Designing a minibinder against a phosphotransferase system EIIB domain

The target was a protein from Lactobacillales containing a phosphotransferase system EIIB component type 2/3 domain, and the sequence used may represent just one domain of it.

Target sequence: MKIILVCCGSGVATSPQVANKINDFLADKELDDVVQAEPHPVETAKSRIETNPNIIVYVGIAPADDDLRETIEENNVTEIVGVPWLTGIGENEANAKVLAAVELATQKPTQ

The binder was a helical minibinder of 65 residues, with this starting sequence: KKITLEEFVEKAADATLELIKKGKVEEIEEEGERIINEIGGFENLTKDDLIKIWNIVAKEVLAQI

Folding the sequences together gives this model.
């Protein structure tokens, strides 16, 4: 199972909402058997990416800081901004980025 | 040159961090309004849409500090 890691700061509680939106989209595309979004505190993101090769995408509500972004790049993870899923603004483009990352990581055509 | 949504989010996060470092947390909202007014045209997004995005990003950056 591939993982889309969705992170926000503790006390904001936006990452579960974004993860739900992404998982609904994945189910609509019949990809929920190969990839899922998981909400976690941003403080855990670096360690999770370093130790779990199944993490293919990082979705941050704010952009990753320099240290986290270096880890994201070193592990070939795709960074996507999560704001579109909260606002509906740019959500189609964000979903397209998710599909592209899933296709690359699973080598499975999407429809 | 039009700014993308990703570029605007990066700009909002950077500006918020800089104001936090200077101890000027109370200026974050005003800085957002200033930057949004400077952008001009932006892919069918209203000023209100941009303010909404700015506030989401700023709140998240403050929560991560």
């Amino acid at each position: 199972m591939k993982i889309i890691l969705v992170c926000c700061g503790s006390g904001v509680a936006t990452s579960p909402q974004v993860a739900n939106k992404i998982n609904d989209f994945l189910a609509d595309k019949e990809l929920d058997d190969v990839v899922q979004a998981e909400p976690h505190p941003v403080e855990t993101a670096k360690s999770r990416i370093e130790t779990n090769p199944n993490i293919i995408v990082y979705v941050g509500i704010a952009p990753a800081d320099d240290d986290l972004r270096e880890t994201i790049e070193e592990n070939n993870v795709t960074e996507i901004v999560g704001v579109p899923w909260l606002t509906g603004i740019g959500e189609n483009e964000a979903n397209a980025k998710v599909l592209a990352a899933v296709e690359l990581a699973t080598q499975k055509p999407t429809q | 040159k039009k700014i993308t949504l990703e570029e605007f989010v990066e700009k909002a996060a950077d500006a918020t961090l800089e104001l936090i470092k200077k101890g000027k947390v109370e200026e974050i909202e005003e800085e957002g309004e200033r930057i949004i007014n400077e952008i001009g045209g932006f892919e069918n997004l209203t000023k209100d849409d941009l303010i909404k995005i700015w506030n989401i990003v700023a709140k998240e950056v403050l929560a991560q500090i």

The site on the target combined a largely hydrophobic surface, including Ile61, Pro63, Val81, Val83, Pro84 and Ile89, with exposed loop backbone at Gly9 and the positive charges of Arg69 and Lys97. The binder faced it mainly with helices 1 and 3. Each variant was made from the best design so far, called the template, and compared with it. All structures and changes in binding came from computation, and none from measurement.

The first variant combined K52E and E60M, which seemed in the prediction to diminish affinity greatly. In the template's helix 3, Lys52 had rested against target Thr87, while Glu60 had fitted against target Cys8, Ile61 and Ala62 and hydrogen-bonded to the backbone of Gly9. The variant could not be placed reliably on the target. Methionine is a poor hydrogen-bond partner compared with a carboxylate, a plausible cause, although the charge reversal at binder position 52 may have contributed.

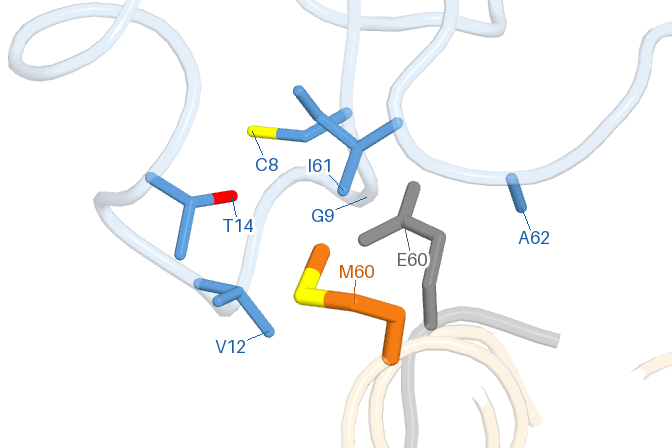
E60M is shown with the old side chain in gray, the new one in orange, and target residues including Cys8, Gly9, Ile61 and Ala62 in blue. Each close-up shows one of several predicted models, with close polar atoms joined by dashes; the text goes by what most predictions agree on, which may be fewer bonds.

Adding E10I and E60W to the binder was predicted to make binding much weaker. Glu10, in binder helix 1, had touched target Pro63 and formed a salt bridge with target Arg69. Isoleucine cannot pair with a charge, and tryptophan put a bulky ring where the binder had met the target's backbone. Either could explain why no dependable binding arrangement emerged.

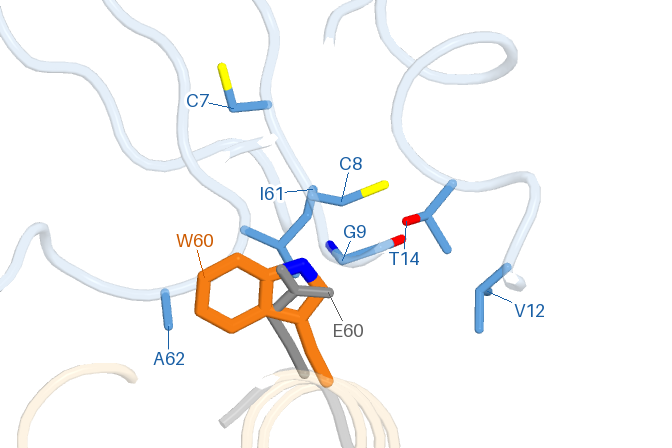
E60W is shown beside target Cys8, Gly9, Val12, Thr14, Ile61 and Ala62.

The pair D49F and I56V was a large predicted loss for binding. In the template's helix 3, Asp49 had leaned on target Ile89, and Ile56 had grazed target Ile61, Val83, Leu86 and Thr87. The variant's position on the target was uncertain. Valine may have left a gap over this hydrophobic surface, or phenylalanine may have crowded its edge.

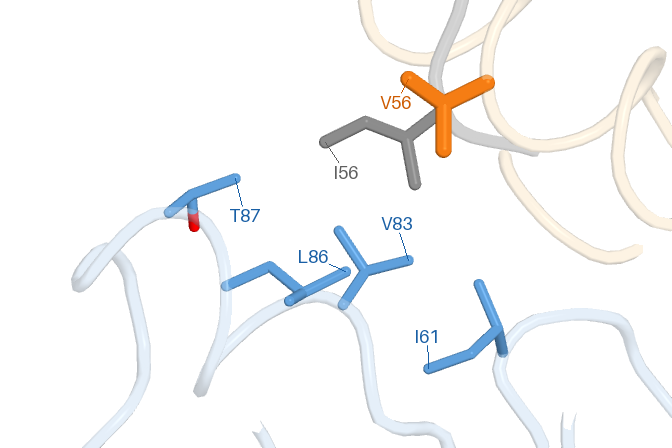
I56V is shown with target Ile61, Val83, Leu86 and Thr87.

Given I53K alone, the model expected greatly diminished binding. Ile53, in binder helix 3, had nestled against target Val83 and Ile89, and with lysine there was no trustworthy complex. Burying a charge among nonpolar side chains strips away its water without offering a partner, which probably accounted for the result.

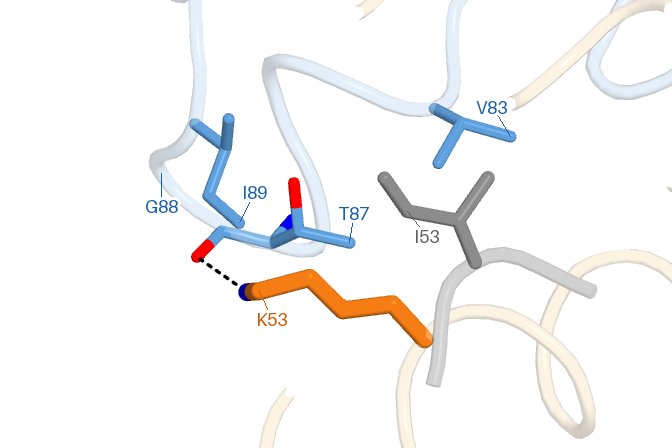
I53K is shown near target Val83, Thr87, Gly88 and Ile89.

V57F also stood alone, and it appeared to cut the modelled affinity sharply. Val57, in binder helix 3, had only brushed target Ile61 and Val83, and the phenylalanine variant found no clear placement. A light contact need not mean spare room, and the ring was probably too large for the space.

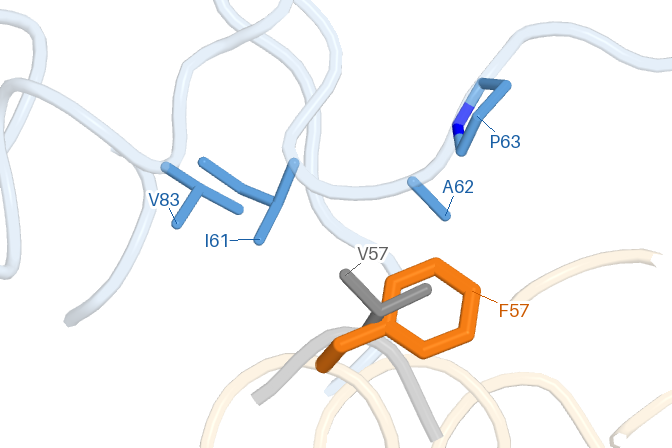
V57F is shown with target Ile61, Ala62, Pro63 and Val83.

Introducing K2P and L45M was expected to make binding tighter, and this variant became the template. Both positions lay in binder loops. Neither lysine nor proline at position 2 made a lasting contact with the target, while Met45 lay against target Ile89 as leucine had. Flexible methionine may have fitted that surface better, or proline may have steadied the start of helix 1, but the contacts did not settle the matter.

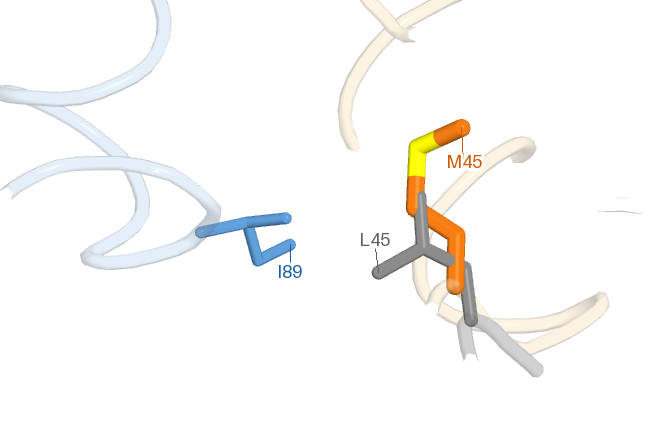
L45M is shown next to target Ile89.

E10Y with E60S was a heavy computed loss for binding. Binder Tyr10 still touched target Pro63, but a hydrogen bond to target Arg69 replaced the salt bridge. Binder Ser60 stayed against target Ile61 and Ala62 but lost Cys8 and the backbone hydrogen bond to Gly9, presumably for lack of reach. A new contact between binder Ala63 and target Gly9 apparently did not compensate for the removal of both carboxylates.

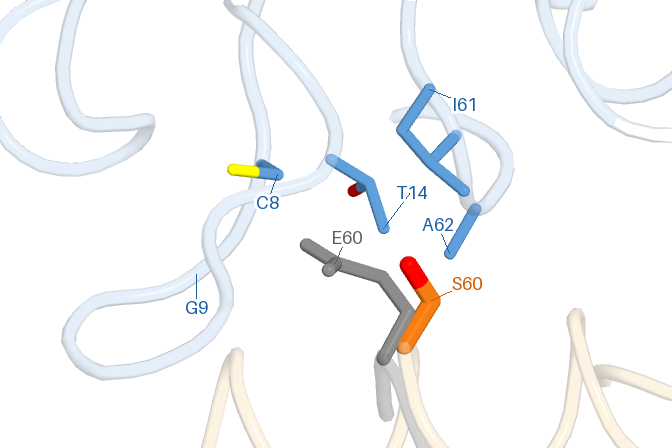
E60S is shown with target Cys8, Gly9, Thr14, Ile61 and Ala62.

With E10R and A13L, the model expected much poorer binding. Both original residues in binder helix 1 had touched target Pro63, and the variant gave no reliable complex. Arginine would have set a positive charge opposite target Arg69, while leucine would have needed more room than alanine, so repulsion and crowding were both plausible.

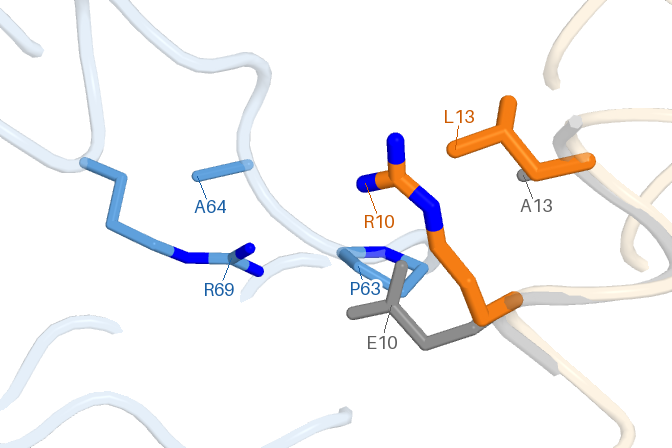
E10R and A13L are shown near target Pro63, Ala64 and Arg69.

D48E seemed to leave predicted affinity about intact. Neither aspartate nor glutamate at this position in binder helix 3 engaged the target consistently, and the charge was conserved, so the interface had little reason to respond. The template kept Asp48.

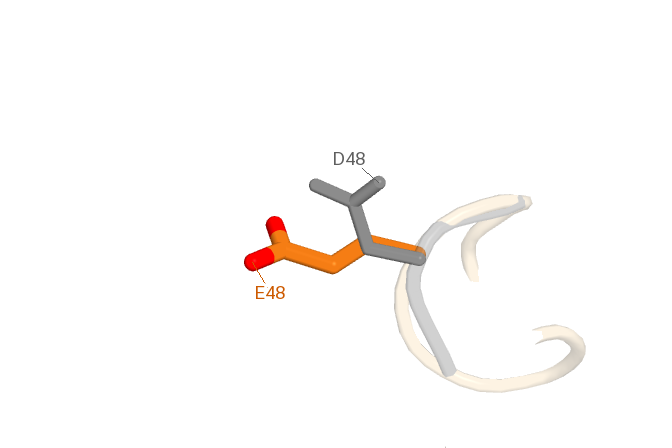
D48E is shown, with no target residue close enough to be drawn.

Adding K1S was predicted to tighten binding, and the substitution was carried into the template. The binder's first residue had no persistent target contact before or after, so the contacts did not explain the gain. An indirect effect of removing a positive charge was one possibility.

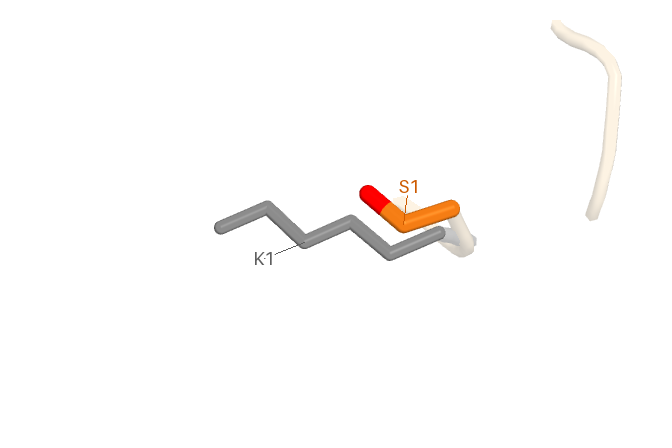
K1S is shown, with no target residue within drawing range.

Together, L5S and E6L were a predicted loss for binding. In the template's helix 1, Leu5 had covered target Pro84 and Ile89, and Glu6 had formed a salt bridge with target Lys97. The new Ser5 only skimmed Ile89, while Leu6 settled on target Val81 and Pro84. Binder Val9 also moved from target Val81 to Val83, and binder Glu10 lost its bridge to target Arg69. The new hydrophobic contacts apparently did not repay the lost packing and charge pairing.

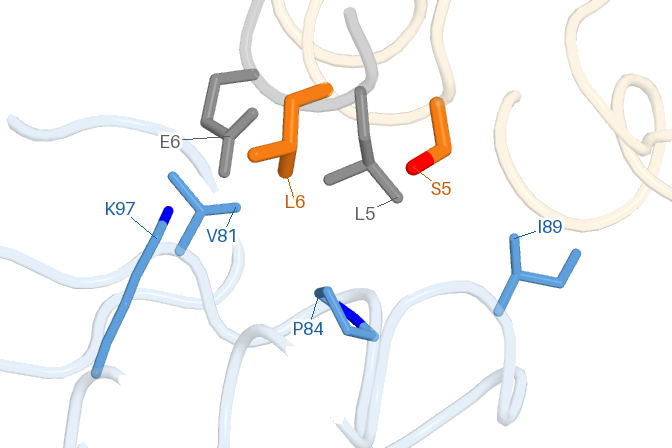
L5S and E6L are shown with target Val81, Pro84, Ile89 and Lys97.

Given E6Q and I53V, the model expected diminished binding. Binder Gln6 gave up the salt bridge to target Lys97 and made only glancing contact with target Val81. Binder Val53 still met target Val83, as isoleucine had. The missing charge pair was the more visible explanation, though the smaller valine could also have mattered.

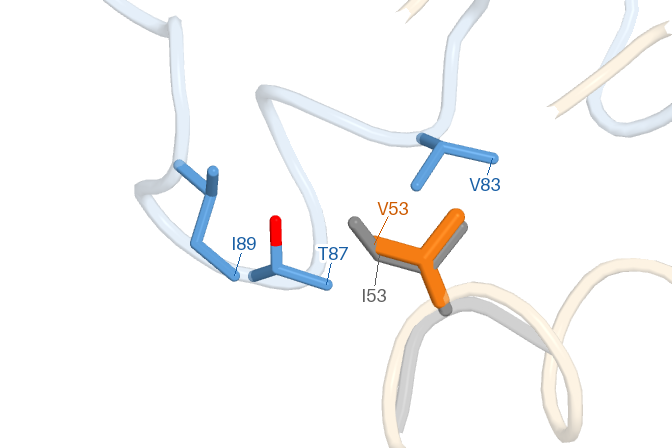
I53V is shown beside target Val83, Thr87 and Ile89.

E6K with Q64H appeared to lower computed affinity steeply. Binder Lys6 lay against target Leu86 instead of pairing with Lys97. In binder helix 3, Gln64 had touched target Val42, whereas His64 met target Gly90 and Glu93 and hydrogen-bonded to the latter. The whole binder had shifted, parting its Leu5, Val9 and Lys52 from target Ile89, Val81 and Thr87, respectively. Repulsion between the lysines at binder position 6 and target position 97 may have encouraged the move, but neither substitution was tested alone.

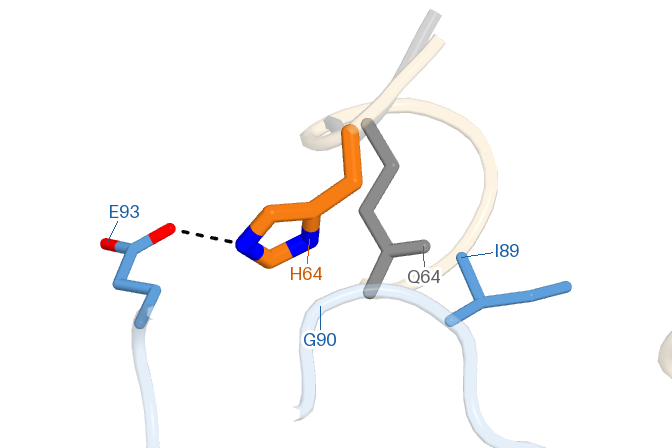
Q64H is shown with target Ile89, Gly90 and Glu93, with the old binder laid onto the variant's pose.

Placing A13S in the binder was expected to make binding little different, and the template stayed as it was. Serine touched target Pro63 just as alanine had, suggesting that this spot in helix 1 could accept either small side chain.

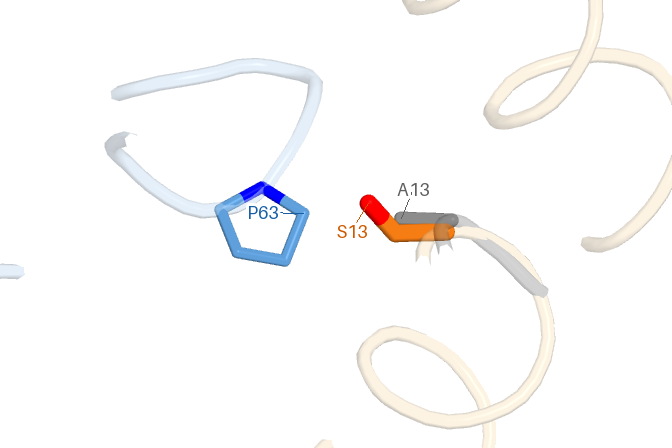
A13S is shown next to target Pro63.

V57Q with A63G was a severe loss for modelled binding. In the template's helix 3, Val57 had lightly touched target Ile61 and Val83, and Ala63 had just reached target Gly9. No convincing complex was obtained for the variant. Glutamine brought a larger, polar group into nonpolar surroundings, and glycine tends to destabilize helices, so both could have done harm.

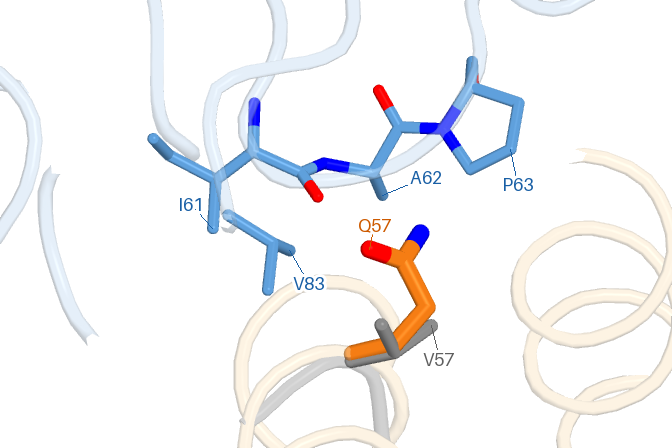
V57Q is shown with target Ile61, Ala62, Pro63 and Val83, with the variant laid onto the template's pose.

Given A13S together with I65Q, the model expected improved binding, and both substitutions entered the template. Binder Ser13 again kept alanine's contact with target Pro63, while the binder's last residue held no stable contact as either isoleucine or glutamine. Since A13S alone had been about neutral, the gain probably came from I65Q or from the combination. The contacts did not account for it, though a polar residue may have better suited an exposed chain end.

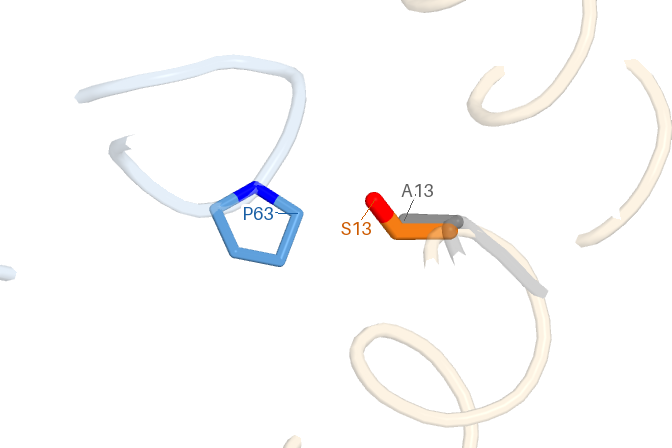
The A13S substitution of this pair is shown with target Pro63.

I53L seemed to reduce predicted affinity drastically. Binder Leu53 kept the contact with target Val83 and added target Thr87, and binder Ala63 gained a contact with target Val12, so the contacts alone did not explain the loss. Leucine branches farther from the backbone than isoleucine, and that difference in shape may have changed how helix 3 sat on the target.

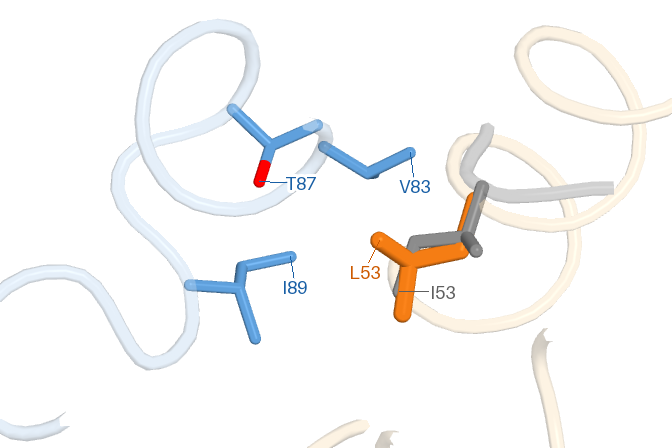
I53L is shown with target Val83, Thr87 and Ile89.

Adding K52S was predicted to leave binding about the same, and the template kept its lysine. Binder Lys52 had rested on target Thr87, whereas serine made no regular contact, implying that this interaction contributed little.

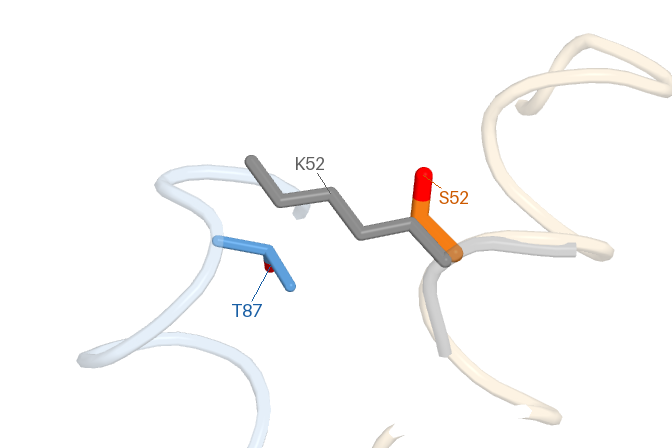
K52S is shown beside target Thr87.

The best design overall carried K1S, K2P, A13S, L45M and I65Q. It was predicted to bind far better than the starting design, and its interface was modelled with confidence.

Final sequence: SPITLEEFVEKASDATLELIKKGKVEEIEEEGERIINEIGGFENMTKDDLIKIWNIVAKEVLAQQ

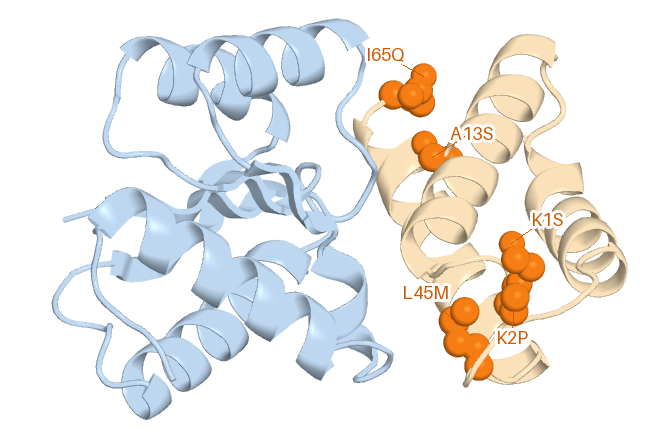
The whole final complex is shown with the target in pale blue, the binder in pale orange, and the side chains that differ from the start as orange spheres.

Taken together, the predictions favored a binder with closely fitted aliphatic side chains over the target's hydrophobic surface. The clearest preference was for Ile53 against target Val83, where lysine and even leucine were each very costly. Binder position 57 favored compact valine over phenylalanine, and possibly over glutamine. Around these, binder Leu5 met target Pro84, Val9 met target Pro63 and Val81, Met45 and Asp49 met target Ile89, Ile56 met target Leu86, and Gln64 met target Val42. A small alanine or serine suited binder position 13, while position 52 tolerated serine in place of lysine.

The predictions also favored glutamates at binder positions 6, 10 and 60, facing target Lys97, Arg69 and the Gly9 backbone, respectively. Every variant that replaced one fared worse, although each carried a second substitution. The predicted gains came from variants that altered the chain ends while preserving this central arrangement. The changes to avoid, by these predictions, were charge, extra bulk or altered branching in the hydrophobic center, and the removal or reversal of the negative charges around it.